Substitutions in a nanobody against a Hyphomicrobium regulatory protein

The target, a regulatory protein from Hyphomicrobium: MALVLVAFAAVLPAVAGERSTDVELIMVDDPACRFCQKWNEAVGKGYAKSPEGAAAPLKRVPRGAPELQGLAPVIYTPTFIVMDGGGEVGRISGYSGPSYFYSDLRDILARAGHLRGS

The starting nanobody, numbered sequentially along its chain: DVQLQESGGGSVQAGGSLTLSCTASGLISGLYSMGWYRQAPGKERELIATINSYGGIWYKDSVQGRFIITRDNTGDNTKSTVTLQMNRLKPEDTAVYYCNTHNHDYNTDTWGQGTRVTVSS

Computed backbone of the complex, before any changes:
Amino acid sequence: MALVLVAFAAVLPAVAGERSTDVELIMVDDPACRFCQKWNEAVGKGYAKSPEGAAAPLKRVPRGAPELQGLAPVIYTPTFIVMDGGGEVGRISGYSGPSYFYSDLRDILARAGHLRGS
Amino acid sequence: DVQLQESGGGSVQAGGSLTLSCTASGLISGLYSMGWYRQAPGKERELIATINSYGGIWYKDSVQGRFIITRDNTGDNTKSTVTLQMNRLKPEDTAVYYCNTHNHDYNTDTWGQGTRVTVSS
Repeated sequence: MALVLVAFAAVLPAVAGERSTDVELIMVDDPACRFCQKWNEAVGKGYAKSPEGAAAPLKRVPRGAPELQGLAPVIYTPTFIVMDGGGEVGRISGYSGPSYFYSDLRDILARAGHLRGS
Repeated sequence: DVQLQESGGGSVQAGGSLTLSCTASGLISGLYSMGWYRQAPGKERELIATINSYGGIWYKDSVQGRFIITRDNTGDNTKSTVTLQMNRLKPEDTAVYYCNTHNHDYNTDTWGQGTRVTVSS
């Protein structure tokens, strides 16, 4: 009976891998980039202590890194890309200070289900 | 300068509950995170829960579902209090728990003295 096959297939895909270990923030970085330097100074030192940083650990990559294959082109440095299970769920192009950075990142993470709170 | 006052802790049998409290006094405005780290003997200090001034919350997997961090939403902007409700405690939760504040606008840290929590089997 076709019902038996459908029941097992439909139930099994759920819930695995809902964890923060599959989420990362890719920073497309350039050591000579002025706004990358400003981000490092203002945000980079405290990032891991924030809920956003704990939920999405930082990974720095240069332009053209293999991690960027198949993603929309990166035009600006810094560009921040939120990855969830190998897929992009949002990005922040450029840096306009800590408040805008954390506000934008929080919105991306909350929408993707990786940040709790109000 | 920010000052921390920690309270709570103590000894409890497995399955029990404890509440930790941390009050940051001084000028607490702008973008900040408050949370708890813990350090068991011979282990690295680890972040277990954190909350920011805009309401974002994160828990380490080992405490998720058992620990609840909350922040006082009615308070004076010169003080901020966070509370960690620790439920269904296990012997592996035995550690010294440290409150931390990080102000993201000034990139400054303040650490509490530490609060001992002992969970006996």

All structures and outcomes here come from computation, and no affinity has been measured.

Round 1 makes G55→Q in the binder's CDR2, with H102→F and N107→L in CDR3. G55 forms a backbone hydrogen bond with target S118, H102 rests against target G46 and K49, and N107 against target K45. For predicted binding, keep or toss? Keep; it improves, and this variant becomes the current lead. F102 and L107 have the same partners as before, and their nonpolar side chains may better suit the helix surface and the lysines' hydrocarbon stems. Q55 only grazes the target's tail, and binder T50 loses its hydrogen bond to the target K49 backbone. No single substitution can take the credit.

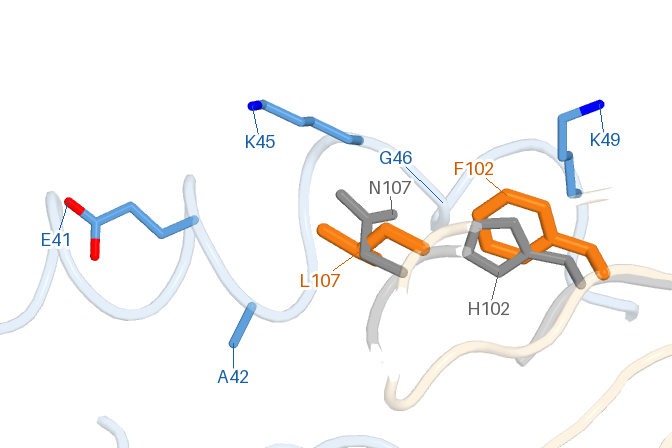
N107→L and H102→F near target K45, G46 and K49, with old side chains gray, new ones orange and target residues blue. In every panel, a dashed line is a polar contact in that particular model; a bond that most other predictions lack is treated as absent in the text.

Round 2 tries W58→Y, F102→Y and L107→D. W58, in CDR2, covers target P51, A54 and A55, while F102 and L107 lie along target K45, G46 and K49. If adopted, would these be worth keeping? No, predicted binding declines sharply, and no reliable pose emerges. Each substitution makes a hydrophobic contact more polar, which may be the cost.

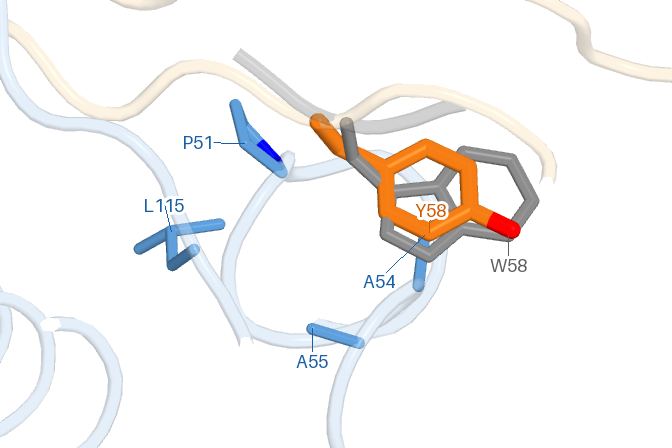
W58→Y beside target P51, A54 and A55.

Round 3 combines T50→N, N100→Y and F102→M. T50, in CDR2, sits against target P51, N100 in CDR3 brushes target K49, and F102 contacts target G46 and K49. The claim is that this variant binds better than the current lead. Agree or disagree? Disagree; it is predicted to bind worse and is dropped. The nanobody docks differently, with M102 on target P31 and neither N50 nor Y100 finding a steady partner. The original residues may help position it around target K49.

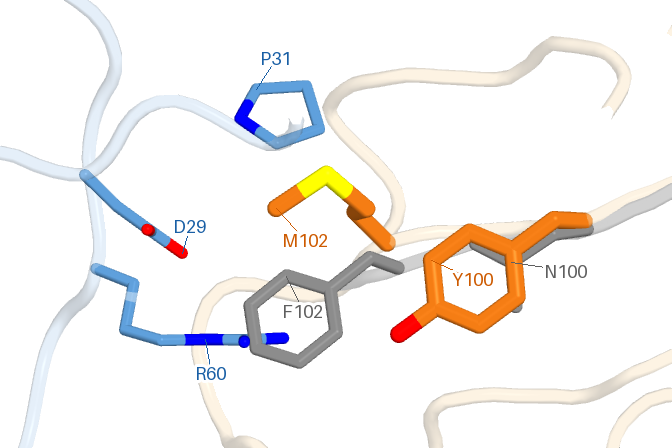
F102→M and N100→Y near target D29, P31 and R60, with the old binder overlaid on the new pose.

Round 4 brings N52→S, I57→Y and D109→N. In CDR2, N52 touches target P51 and hydrogen-bonds to target E52, while I57 lies against target R116 and G117, pairing backbones with R116. D109, in CDR3, forms a salt bridge with target K49. Is predicted binding lower or higher afterward? Much lower, with no dependable pose, so the lead stands. Asparagine lacks the charge for that salt bridge, a plausible cause that this round cannot isolate.

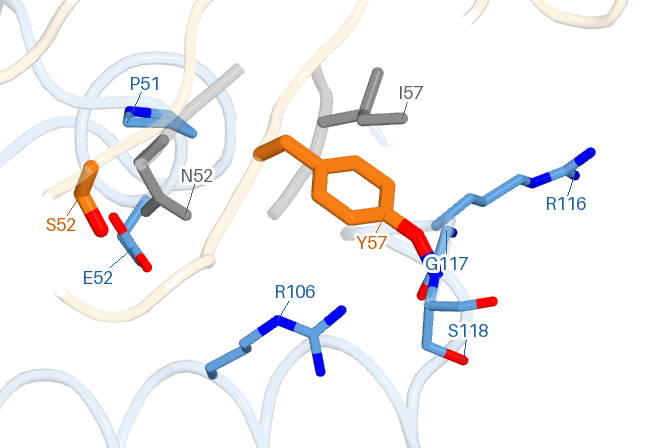
I57→Y and N52→S near target P51, E52, R116 and G117.

Round 5 tests Y54→F, F102→P and L107→Y. Y54, in CDR2, leans on target R106, F102 on target G46 and K49, and L107 on target K45. If I may ask, does this reduce the binder's hold? Yes, the predicted hold is greatly reduced, and the pose is uncertain. Proline removes an aromatic face and constrains the backbone, so it may distort CDR3, though the other substitutions could contribute.

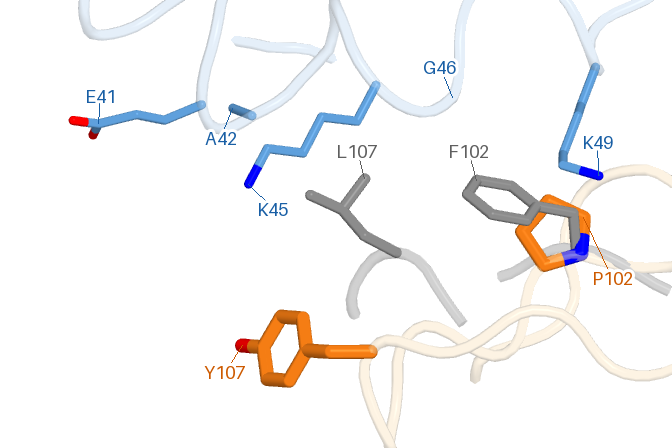
L107→Y and F102→P near target K45, G46 and K49, overlaid on the earlier pose.

Round 6 makes S33→T, I57→Y and W58→M. S33, in CDR1, skims target K49, S50 and P51, I57 runs alongside target R116 and G117, and W58 covers target P51, A54 and A55. Would you tell me where this variant stands against the current lead? Far behind in predicted binding, without a trustworthy pose. As in round 2, the tryptophan is gone, hinting that this flat, nonpolar patch favors a broad ring.

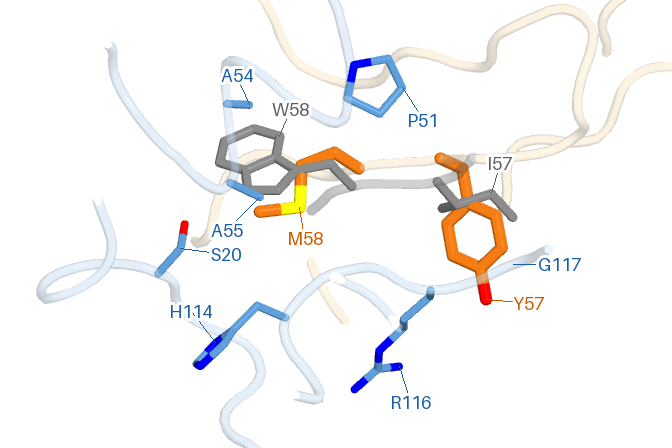
W58→M and I57→Y near target P51, A54, A55 and R116.

Round 7 changes CDR2 with T50→D, N52→M and G56→V. T50 and N52 both contact target P51, N52 hydrogen-bonds to target E52, and G56 lightly touches target P51, L115 and R116. Keep or toss? Toss; predicted binding worsens greatly, and no convincing pose is found. Burying a charge against proline, or crowding the loop with larger side chains, could be responsible.

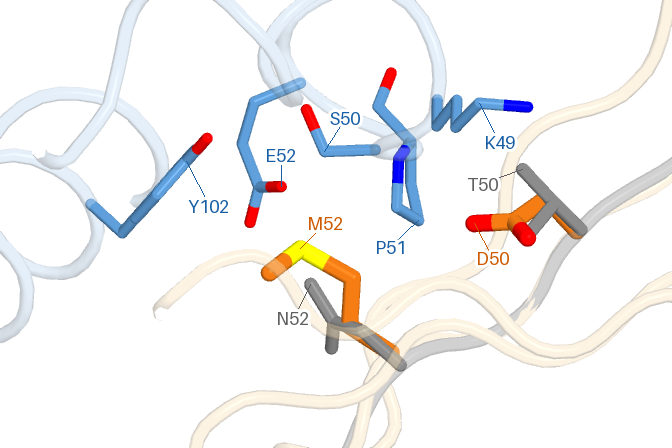
T50→D and N52→M near target K49, P51 and E52, overlaid on the earlier pose.

Round 8 makes only H104→F, in CDR3, where the histidine nestles against target G46 and S50. Would it be worth adopting? No, modelled binding falls steeply, and the nanobody has no reliable placement. Phenylalanine is somewhat larger and cannot form side-chain hydrogen bonds, so this spot probably needs histidine's compact, polar ring.

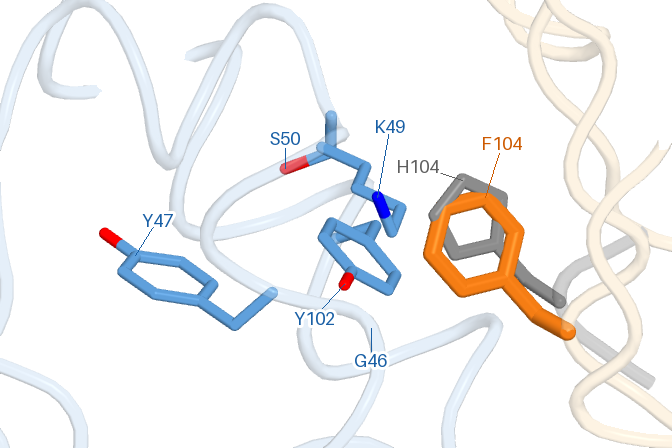
H104→F beside target G46, S50 and Y102.

Round 9 tries S33→D, Y54→Q and G56→Y. S33 and G56 barely reach the target, near P51, and Y54 lies against target R106. Suppose someone calls this a better binder than the current lead. Agree or disagree? Disagree; predicted binding is worse, and the lead stays. D33 meets target S50, Q54 hydrogen-bonds to target R106, and Y56 spreads over target R106, L115, R116 and G117. However, binder L31 leaves target Y102, and binder I57 stops packing against target R116. The new contacts may displace more useful ones.

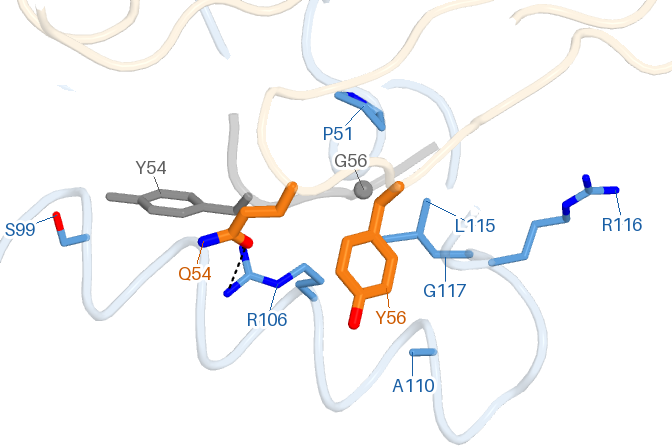
G56→Y and Y54→Q near target R106, L115, R116 and G117.

Round 10 makes G56→S alone, replacing a glycine that just grazes target P51, L115 and R116. Does predicted binding go down or up? Up, and S56 joins the current lead. The serine fits against target P51 and L115 and hydrogen-bonds to target E52 and R106. It seems small enough to fill the gap without crowding, while its hydroxyl suits both charged neighbors.

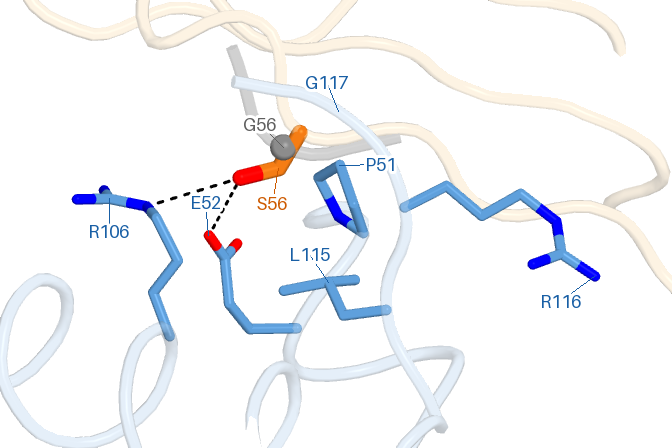
G56→S among target P51, E52, R106 and L115.

Round 11 tests I57→K, where the isoleucine shares a backbone hydrogen bond with target R116. Might I ask whether this loosens the hold? No, the predicted hold is about the same, and the lead keeps I57. K57 only brushes target P51 and L115, and the backbone bond is gone, suggesting that it contributes little in this design.

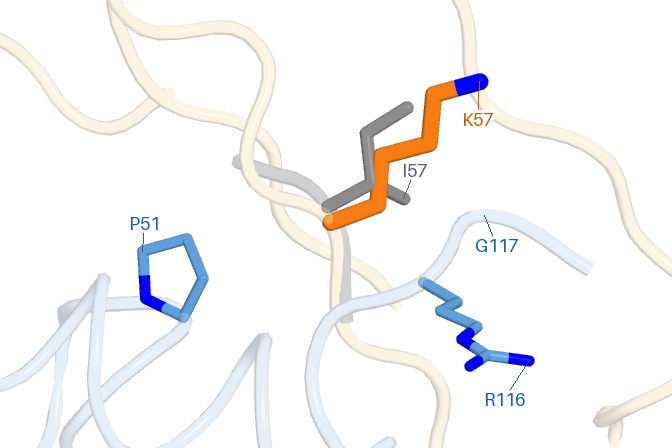
I57→K near target P51, R116 and G117.

Round 12 combines S29→F, N52→S and I57→Y. S29, in CDR1, has no steady target contact, N52 touches target P51 and hydrogen-bonds to target E52, and I57 pairs backbones with target R116. Where does this variant stand relative to the current lead? Far ahead in predicted binding, so all three substitutions carry forward. Y57 keeps the backbone bond and packs against target R116 and G117. S52 retains target P51 but gives up E52, while binder Y32 now hydrogen-bonds to that glutamate and contacts target S50. The smaller serine may make room for Y32. F29 stays off the interface, and binder H104 and L107 lose contact with target S50 and K45, respectively. Credit is unresolved, but the reappearance of N52→S and I57→Y casts more suspicion on D109→N in round 4.

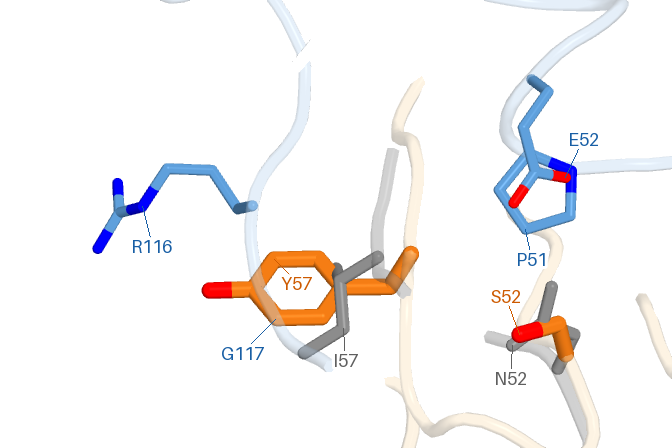
I57→Y and N52→S beside target P51, E52, R116 and G117.

Round 13 makes F102→Y by itself. The binder's phenylalanine lies across target K45, G46 and K49. Keep or toss? Toss; predicted binding is far worse. The pose shifts, bringing the new tyrosine against target S96. The snug site on the helix probably cannot accommodate a hydroxyl, which could also help explain round 2.

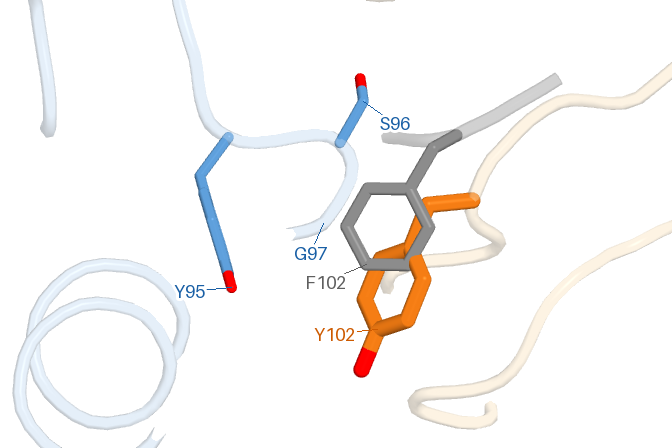
F102→Y near target Y95, S96 and G97, with the old binder overlaid on the new pose.

Round 14 brings S33→Y, Y54→W and D109→T. S33 touches target K49, Y54 rests on target R106, and D109 forms the salt bridge with target K49. Would these be worth adopting? No, predicted binding drops heavily, leaving no credible pose. The larger side chains may crowd the interface, and the charge at binder position 109 is again missing.

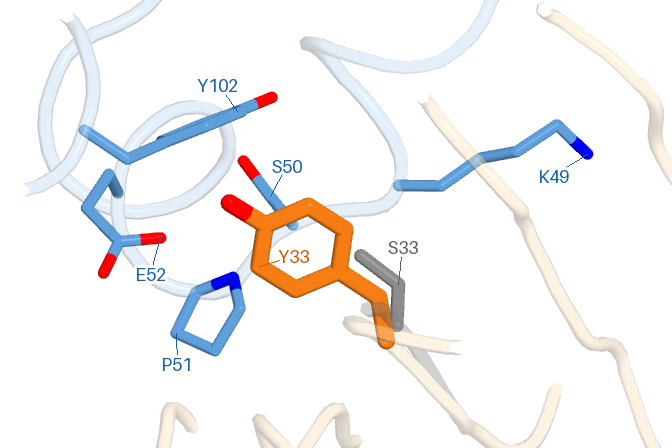
S33→Y near target K49, S50 and P51, overlaid on the earlier pose.

Round 15 tests Y32→F in CDR1. The tyrosine contacts target S50, E52 and Y102, and hydrogen-bonds to target E52 and R106. The claim is that this variant outdoes the current lead. Agree or disagree? Disagree; it is expected to bind worse, so Y32 stays. F32 has no steady target contact. Binder S56 also loses its bond to target E52, and binder H104 its contacts with target A42 and V43. Gains elsewhere, including binder L31 on target Y102, do not compensate. The hydroxyl appears to anchor a wider polar network.

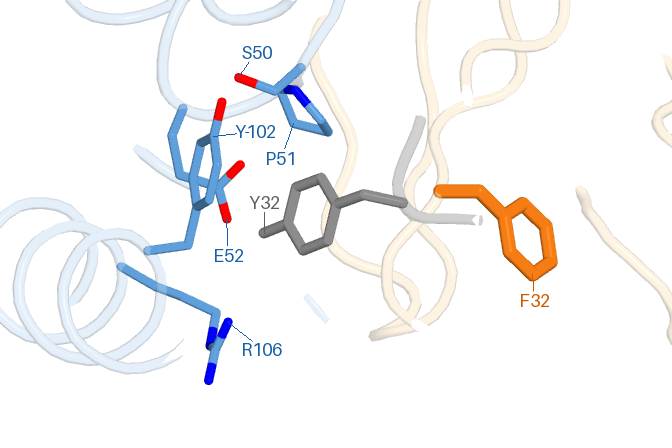
Y32→F near target S50, E52, Y102 and R106.

Round 16 makes only D109→S, at the aspartate that pairs with target K49. Is predicted binding lower or higher? Far lower, with no settled pose, so D109 remains. Asparagine, threonine and now serine have all accompanied large losses here, and this isolated substitution points to the negative charge as the requirement.

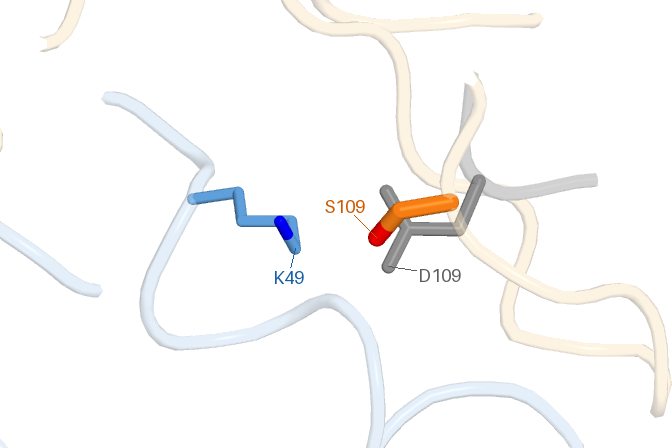
D109→S near target K49, overlaid on the earlier pose.

Round 17 tries I51→T and Y57→F in CDR2, with D105→Y in CDR3. I51 skims target P51, D105 skims target P98, and Y57 packs along target R116 and G117, pairing backbones with R116. Does this, if I may ask, weaken the hold? Yes, the predicted hold is much weaker, and the variant is discarded. T51 and Y105 remain peripheral, and F57 keeps the backbone bond but loses the packing. Binder Y32 loses target S50 and E52, which may matter most, though the contacts do not show which substitution disturbs it.

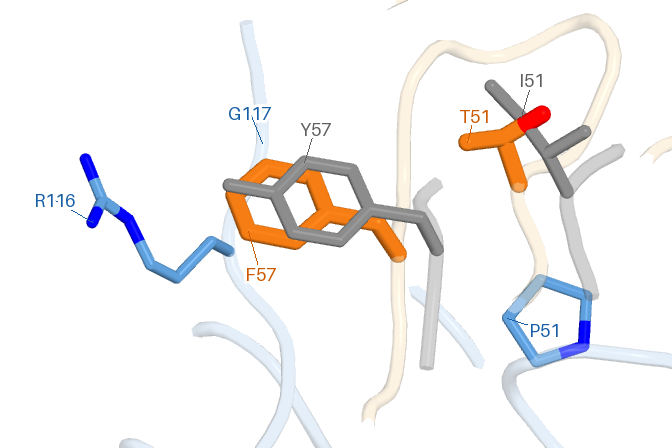
Y57→F and I51→T near target P51, R116 and G117.

The best design overall comes from round 12 and carries S29→F, N52→S, G55→Q, G56→S, I57→Y, H102→F and N107→L. It has a confidently modelled interface and is predicted to bind far better than the start.

Its sequence: DVQLQESGGGSVQAGGSLTLSCTASGLIFGLYSMGWYRQAPGKERELIATISSYQSYWYKDSVQGRFIITRDNTGDNTKSTVTLQMNRLKPEDTAVYYCNTFNHDYLTDTWGQGTRVTVSS

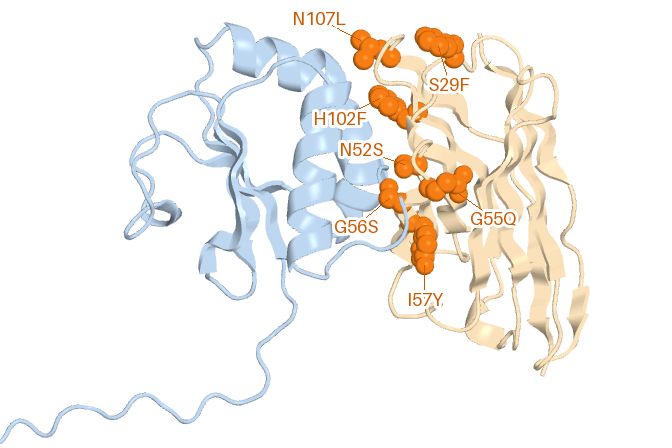
The whole final complex, with the target pale blue, the binder pale orange and side chains differing from the start as orange spheres.

What does this target want from a binder? Along the target stretch from A42 to K49, the predictions favor a negative charge at binder position 109 to meet K49, phenylalanine at 102 across K45, G46 and K49, and histidine at 104, which in the final model hydrogen-bonds to target Y102 and the target A42 backbone. Around target E52 and R106, they favor hydroxyls, from tyrosine at binder position 32 and a small serine at 56. Single substitutions support each of these choices.

With less certainty, they favor binder W58 over target P51, A54 and A55, small residues at binder positions 33, 50 and 52, Y54 against target R106, and Y57 along target R116 and G117. They disfavor neutralizing binder D109, adding a hydroxyl to F102, removing the one on Y32, and replacing H104 with a nonpolar ring. Bulk at binder positions 33 and 56 also looks risky, although it is only tried alongside other substitutions.